# Designing a minibinder against a Moraxella Sel1 repeat protein

The target was a Sel1 repeat family protein from Moraxella.

Target sequence: MKKPIALFLIATLFGLVGCGDDKKSEEMEFREAEKLLFVDNNCTKAIPAIEKMAHQNKNSGLTLQGLMYERGLCQEIDIEKAIQSYEKATNDNYAPAMNALAGLYLSQNYKNLSGDYAVDKAIELLKKSIDKNQNSHAMLLMGKIYYDDTYQHKDIEKAKFWLNKAHENGDSNAKVLLDRISS

Starting binder: MPRERIRSVLSQTFSDDLVEEALDSGDEELLKRLVDFVLEEEPDLADVEDMLRAVEELVEEQQ

Folding the sequences together gives this model.
Amino acid sequence: MKKPIALFLIATLFGLVGCGDDKKSEEMEFREAEKLLFVDNNCTKAIPAIEKMAHQNKNSGLTLQGLMYERGLCQEIDIEKAIQSYEKATNDNYAPAMNALAGLYLSQNYKNLSGDYAVDKAIELLKKSIDKNQNSHAMLLMGKIYYDDTYQHKDIEKAKFWLNKAHENGDSNAKVLLDRISS
Amino acid sequence: MPRERIRSVLSQTFSDDLVEEALDSGDEELLKRLVDFVLEEEPDLADVEDMLRAVEELVEEQQ
């Protein structure tokens, strides 16, 4: 529906409207599933909604499925299943899943399972997320990797670089961390 | 401003639509639950007690 007039006329004849409808339908499915899971706390409805989306390889559904397994929402925690769900969406360059999987690789639960953080894997995912859409959340996570000794990658100049970029791209949490470095 | 501080934390995890609906809801328990969910995995993002107070302040302002 946002296509140029010429493309719109051609697309109407060959189903470009259907393509737009599928994307809009997925956004509505995601909003409903997210609300069921986080606002309504309704596992009975959330589980089948999210599983349906994930079965259809919808990236937003795969990301919610990953969150359910990673955080134990409506499901027992299963970090390996969380990774599998996220990886399917990351293979399609879905930025929310790349950020979520990077966060998982930097999490205590992952360290407990695998013996250490997977910092290099997180950096690669975050770089892809940034390349996709100048993702300010991914820039913030990059800054946190270099911020202190937690991940054995401390580099204050790199931390400042990424936190400044995150702030410039609208992430106000970056400002808090920048102020801590400067004080 | 408690609203902007809470938005920044919640936007790490939740869609903009969900975040704005929660911020407008006046539902203190919901907002605290969402903040706890984010900070459980991202404890360096913000101090949890400061954020819980920010939630209380926001809900008070809306009454």
């Amino acid at each position: 529906m946002k296509k140029p007039i010429a493309l719109f006329l051609i697309a109407t004849l060959f189903g470009l409207v259907g393509c737009g409808d599928d994307k809009k339908s997925e956004e509505m499915e995601f909003r409903e599933a997210e609300k069921l899971l986080f606002v309504d706390n309704n596992c009975t409805k959330a589980i089948p909604a999210i599983e349906k989306m994930a079965h259809q390889n919808k990236n937003s559904g795969l990301t919610l499925q990953g969150l359910m397994y990673e955080r134990g929402l409506c499901q027992e925690i299963d970090i390996e299943k969380a990774i599998q769900s996220y990886e399917k969406a990351t293979n399609d360059n879905y930025a929310p899943a790349m950020n979520a999987l990077a966060g998982l690789y930097l999490s205590q639960n992952y360290k407990n399972l695998s013996g250490d953080y997977a910092v290099d894997k997180a950096i690669e995912l975050l770089k892809k997320s940034i390349d996709k859409n100048q993702n300010s959340h991914a820039m913030l996570l990059m800054g946190k990797i270099y911020y202190d000794d937690t991940y054995q990658h401390k580099d204050i100049e790199k931390a400042k670089f990424w936190l400044n970029k995150a702030h410039e791209n609208g992430d106000s949490n970056a400002k808090v961390l920048l102020d801590r470095i400067s004080s | 401003m408690p609203r902007e501080r809470i938005r920044s934390v919640l936007s790490q995890t939740f869609s903009d639509d969900l975040v704005e609906e929660a911020l407008d809801s006046g539902d203190e328990e919901l907002l605290k639950r969402l903040v706890d969910f984010v900070l459980e995995e991202e404890p360096d993002l913000a101090d949890v007690e400061d954020m819980l107070r920010a939630v209380e302040e926001l809900v008070e302002e809306q009454q």

All structures and binding outcomes here were predicted by computer, not measured.

## Design 1: F37Y and E42D

In the starting binder, Phe37 of helix 3 rested against the target's Phe38, Arg71 and Leu73, while loop residue Glu42 formed a salt bridge with target Lys144. Together, F37Y and E42D were predicted to diminish binding sharply. Both new residues kept their partners, although binder Glu40 lost its salt bridge to Arg71. The contacts explained little of so large a drop.

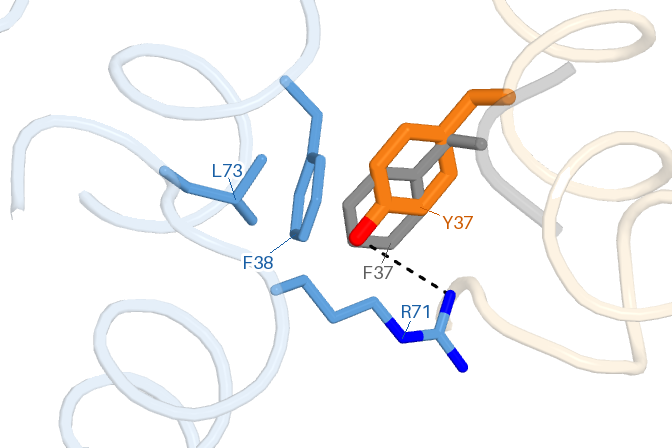
Replacement F37Y beside target Phe38, Arg71 and Leu73, with the old side chain gray, the new one orange and target residues blue. Throughout, dashed lines are the polar contacts of just the one model drawn; the text counts only contacts that most of the models share.

## Design 2: F14K and S15P

These replacements fell in the binder's first loop, where Phe14 touched target Phe38 and Ser15 hydrogen-bonded to target Glu34 through backbone and side chain. The result was a far poorer predicted binder, with no reliable placement on the target. Proline lacks both a backbone NH and a hydroxyl, and lysine is no aromatic partner, so either could have unseated the loop.

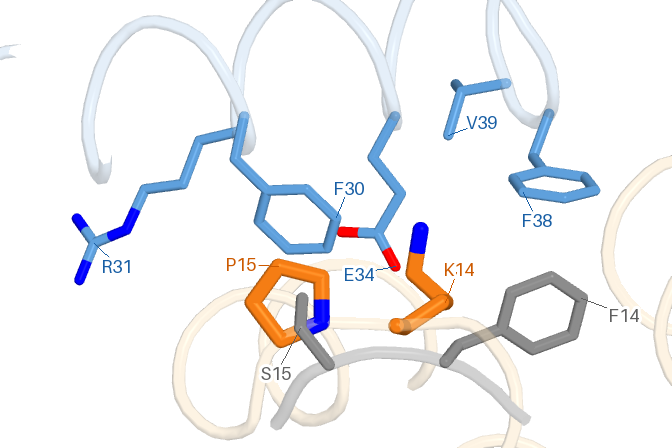
S15P and F14K overlaid on the earlier pose, near target Phe30, Glu34 and Phe38.

## Design 3: F14Y and F37T

Both binder phenylalanines that met target Phe38 were replaced. By the score, this design was greatly inferior. Tyr14 held its contact, but Thr37 left Phe38 and Leu73 and only grazed target Arg71. Threonine was probably too small to cover this hydrophobic patch, though the replacements were not tested separately.

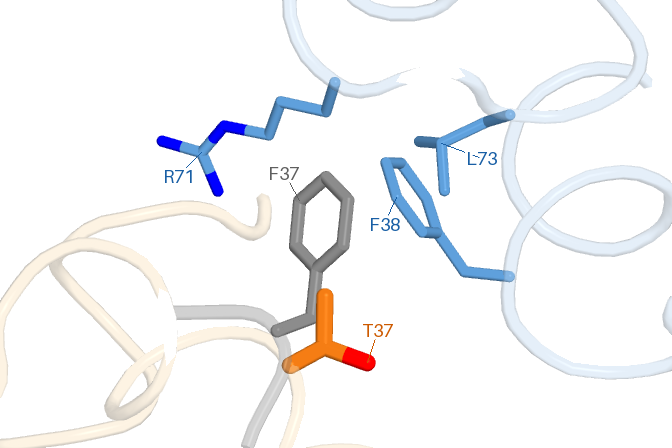
F37T with target Phe38, Arg71 and Leu73.

## Design 4: Q12A and E41N

Binder Gln12, in helix 1, skimmed the target's His137 and Leu140. Binder Glu41, in helix 3, paired with target Arg71 but also lay near the like-charged Glu70. The replacements were predicted to improve binding, and this became the working design. Ala12 settled against His137, and the new asparagine lay along Arg71. Relief of repulsion from Glu70 may have outweighed the lost salt bridge, or alanine may have allowed a closer fit.

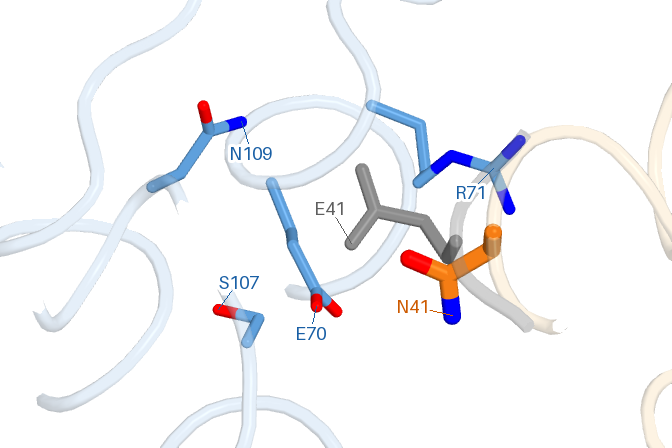
E41N near target Glu70 and Arg71.

## Design 5: A12W, F37R and D44S

Binder Ala12 touched target His137, Phe37 covered the Phe38 patch, and loop residue Asp44 brushed target Lys144, Leu177 and Arg180. Predicted binding was severely impaired. Trp12 extended to target Leu140 and Leu141, and Ser44 stayed peripheral, but Arg37 abandoned the patch to hydrogen-bond with the target's Asn41. Losing the ring at 37 was again a plausible cause.

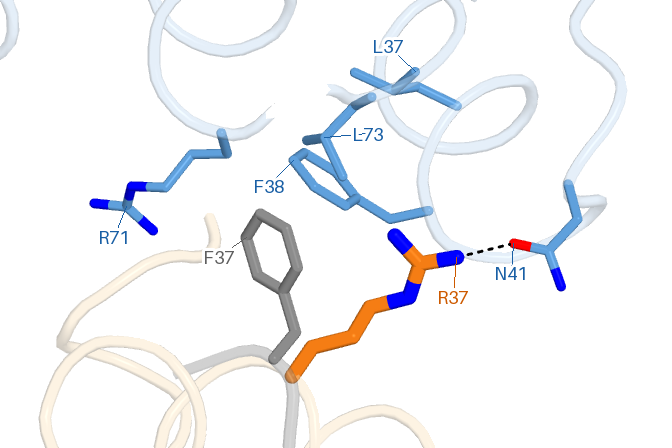
F37R among target Phe38, Asn41, Arg71 and Leu73.

## Design 6: F14K and D17Y

Binder Phe14 leaned on target Phe38, and Asp17, in helix 2, made a salt bridge with target Arg31. This combination proved a much poorer predicted binder, and its docking was uncertain. F14K had now appeared in two such designs, which suggested that a charged side chain suited Phe38 badly, without isolating the effect.

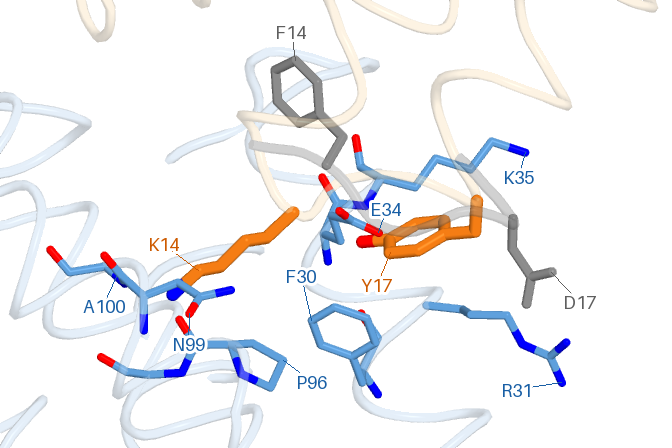
F14K and D17Y overlaid on the earlier pose, near target Phe30, Arg31, Glu34 and Lys35.

## Design 7: S8L and L30M

Binder Ser8, in helix 1, hydrogen-bonded to target Ser172, while Leu30, in helix 3, touched target Val39. Replacing both was predicted to diminish binding greatly. Leu8 sat against Ser172 but had no hydroxyl to offer, and Met30 made only glancing contact with Phe38 and Val39. The loss could have come from the polar contact, the hydrophobic one or both.

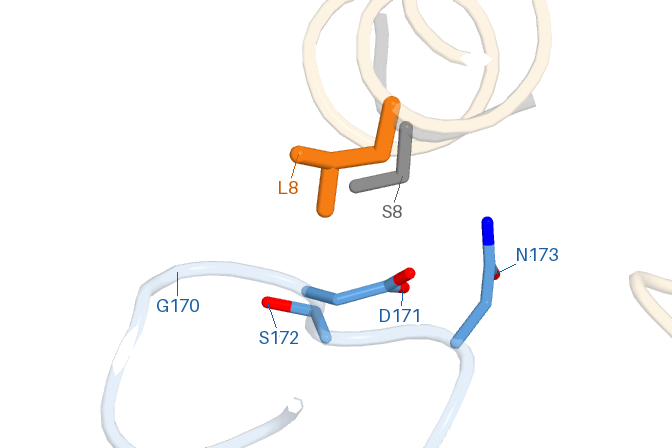
S8L beside target Gly170, Asp171, Ser172 and Asn173.

## Design 8: L30Y, F37W and E40W

Three large aromatics entered binder helix 3, where Leu30 met target Val39, Phe37 covered the Phe38 patch, and Glu40 paired with target Arg71. The design was far inferior by the score. No dependable complex emerged, perhaps because so much added bulk crowded one face of the helix.

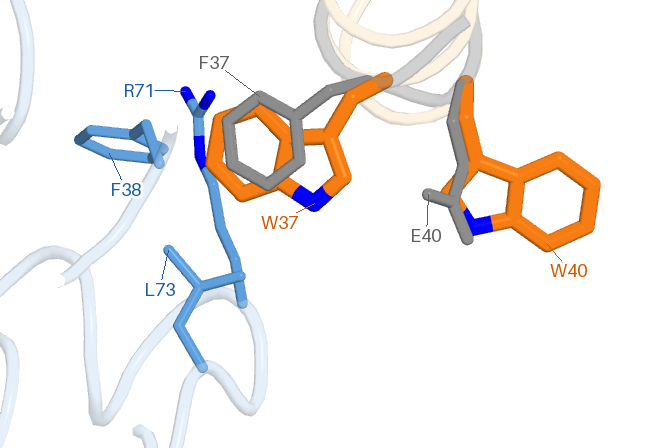
F37W and E40W near target Phe38, Arg71 and Leu73.

## Design 9: F14M and S15P

Binder Phe14 still contacted target Phe38, and Ser15 now touched target Phe30 as well as bonding to Glu34. The pair was predicted to impair binding severely, leaving the binder's position unresolved. Methionine kept position 14 hydrophobic, so suspicion fell on proline and the Glu34 hydrogen bonds, although the missing ring could also have mattered.

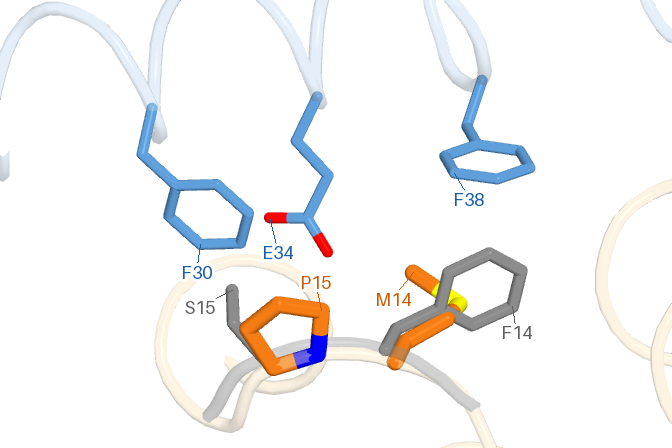
S15P and F14M overlaid on the earlier pose, with target Phe30, Glu34 and Phe38.

## Design 10: E4T, D17Y and F37Y

Binder Glu4, in helix 1, hardly reached target Ser172, Asp17 paired with target Arg31, and Phe37 touched the target's Phe38, Arg71 and Leu73. These replacements were predicted to boost binding and gave the new working design.

Thr4 remained marginal, Tyr17 lay against Arg31, and Tyr37 kept Phe38 and Leu73 while releasing Arg71. Binder Thr13 gained a hydrogen bond to Arg71 as Glu40 lost its salt bridge, and Ser8 bonded to the backbone of target Gly170. An aromatic face can suit arginine's flat, charged tip, but no single replacement could be credited. D17Y and F37Y had each appeared in a poorer design, so their company evidently mattered.

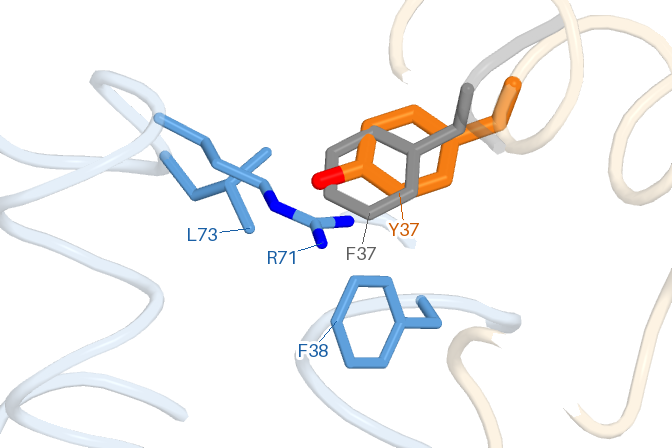
F37Y alongside target Phe38, Arg71 and Leu73.

## Design 11: T4S and N41W

The binder's Thr4 was only loosely near target Ser172, and its Asn41 rested on target Arg71. The outcome was a better predicted binder, which took over as the working design. Ser4 hydrogen-bonded to Ser172 while Ser8 lost a bond there, and Trp41 lay against Arg71. Binder Glu42 and Asp44 gained salt bridges to target Arg71 and Lys144 respectively, while Leu34 eased away from Phe38. Tryptophan's broad, uncharged ring plausibly suited Arg71, though Ser4 may have shared the credit.

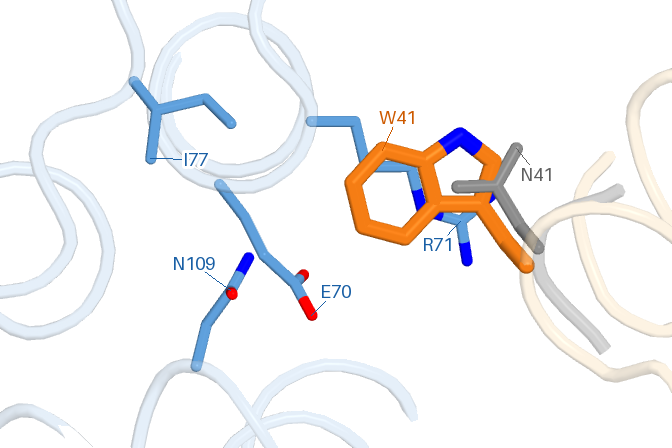
N41W near target Glu70, Arg71, Ile77 and Asn109.

## Design 12: S15H and D44W

Binder Ser15 touched target Phe30 and bonded to Glu34, while Asp44 paired with target Lys144. By the score, this design was inferior. His15 kept Phe30 and the backbone bond to Glu34 but lost the side-chain bond, and binder Thr13 let go of target Arg71. Trp44 spread over the target's Leu140, Lys144, Tyr147, Leu177 and their neighbors, yet that extra surface apparently did not repay the lost polar contacts.

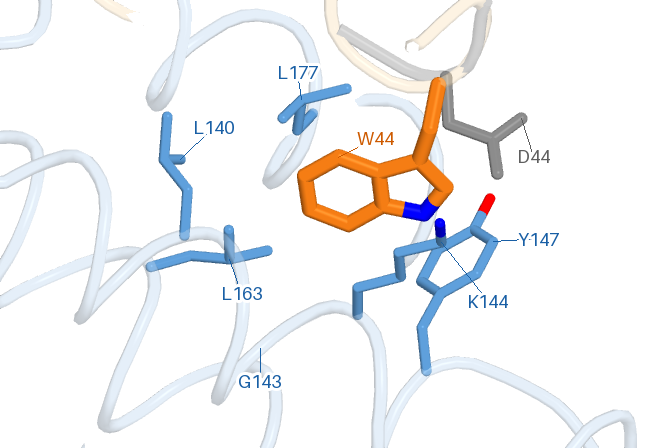
D44W among target Leu140, Lys144, Tyr147, Leu163 and Leu177.

## Design 13: Y17D and W41R

Binder Tyr17 and Trp41 lay against the target's Arg31 and Arg71 respectively. Exchanging them for charged residues was predicted to diminish binding sharply. Asp17 formed a salt bridge with Arg31 and Arg41 with target Glu70, but binder Ser4 and Thr13 lost their hydrogen bonds. Arg41 also brought positive charge beside Arg71. These target arginines seemed to prefer aromatic partners, at one site at least.

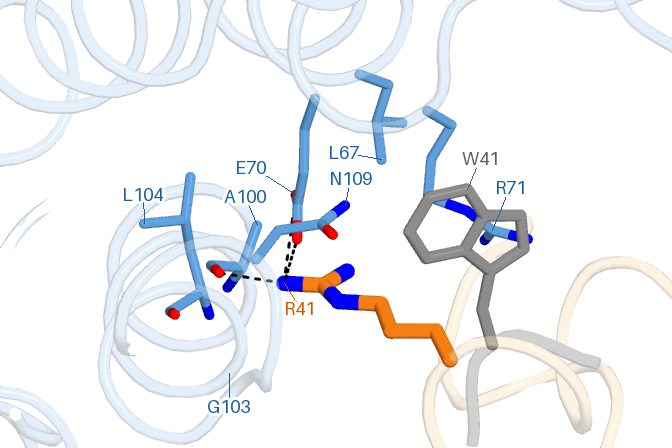
W41R near target Glu70, Arg71 and Asn109.

## Design 14: R5Y and D44G

Binder Arg5, in helix 1, bonded to target Asn173 through the backbone, and Asp44 paired with target Lys144. Predicted binding was essentially unchanged, and the working design stayed as it was. Tyr5 preserved the backbone bond and added contact with target Ser172. Gly44 gave up Lys144, and binder Glu42 lost its bridge to Arg71. Either those salt bridges contributed little or tyrosine made up for them.

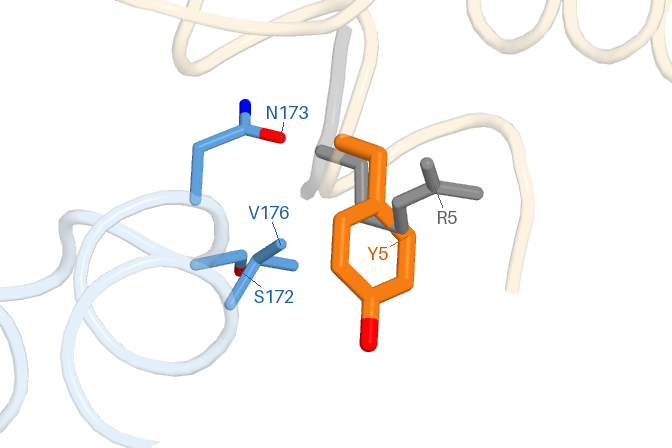
R5Y beside target Ser172, Asn173 and Val176.

## Design 15: R5S and L34A

Binder Arg5 had its backbone bond to target Asn173, and Leu34, in helix 3, only brushed target Phe38. The design was a far poorer predicted binder and could not be placed with confidence. Such modest contacts did not explain the result. Leu34 may have supported the binder's own fold, or position 5 may have needed a larger side chain.

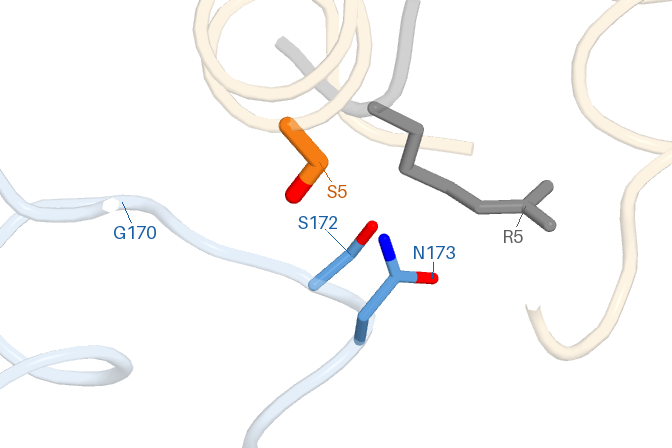
R5S with target Gly170, Ser172 and Asn173.

## Design 16: Y17A, L18G and Y37F

In binder helix 2, Tyr17 met target Arg31 and Leu18 met Glu34 and Val39, while Tyr37 in helix 3 covered target Phe38 and Leu73. The replacements were predicted to impair binding greatly. Phe37 held the same partners, but Ala17 and Gly18 made no lasting target contact, and the binder shifted. Stripping helix 2 of these side chains was the likelier cause, particularly as glycine also destabilizes helices.

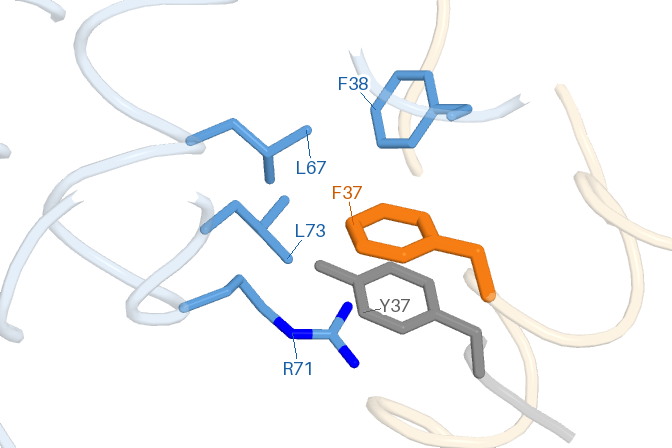
Y37F near target Phe38, Leu67, Arg71 and Leu73.

## Design 17: L18F and L34E

Binder Leu18 nestled against the target's Glu34 and Val39, and Leu34 lay at the edge of target Phe38. This design was much inferior by the score, with no trustworthy docking. Phenylalanine may have been too bulky at 18, or glutamate may have disrupted hydrophobic packing around 34.

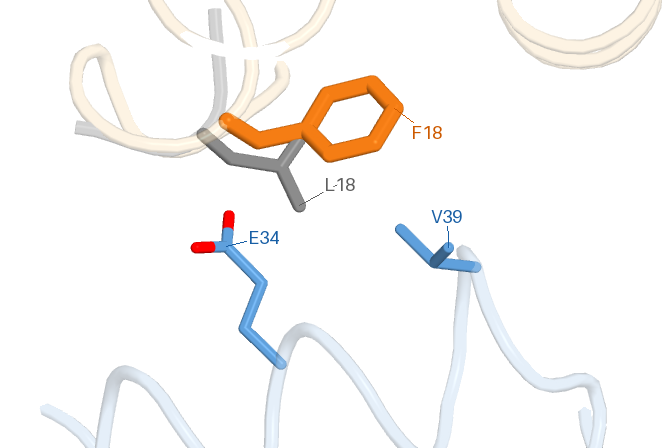
L18F overlaid on the earlier pose, with target Glu34 and Val39.

## The final design and what the target wants

Design 11 was the best overall, differing from the start by E4S, Q12A, D17Y, F37Y and E41W. It was a far better predicted binder than the starting design, with a confidently modelled interface.

Final binder: MPRSRIRSVLSATFSDYLVEEALDSGDEELLKRLVDYVLEWEPDLADVEDMLRAVEELVEEQQ

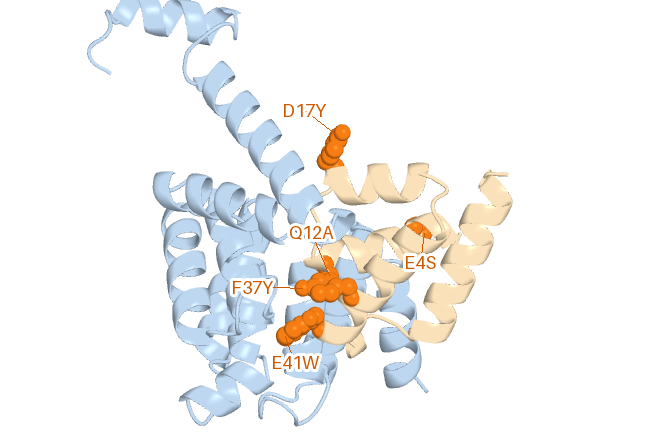
The final complex, with the target pale blue, the binder pale orange and side chains that differ from the start as orange spheres.

The predictions favored hydrophobic cover for the target's Phe38, Val39 and Leu73, supplied by binder Phe14, Leu18, Leu30 and a tyrosine or phenylalanine at 37. They also favored aromatics against the target's arginines: Tyr17 on Arg31 and Trp41 on Arg71. Around these, the preferred binder residues were small, with Ser15 bonding to target Glu34, Ser4 and Ser8 bonding to the Gly170–Ser172 stretch, and Ala12 against His137. Thr13 bonded to target Arg71 and Arg33 to the backbone of Phe38 and Val39, though neither was varied.

The predictions argued against proline at binder position 15, lysine at 14, threonine or arginine at 37, a charge at 41, crowding helix 3 with aromatics, and disturbing Leu18, Leu30 or Leu34. Extra salt bridges or a larger contact surface did not guarantee better predicted binding. Since every design combined replacements, each of these preferences remained an inference.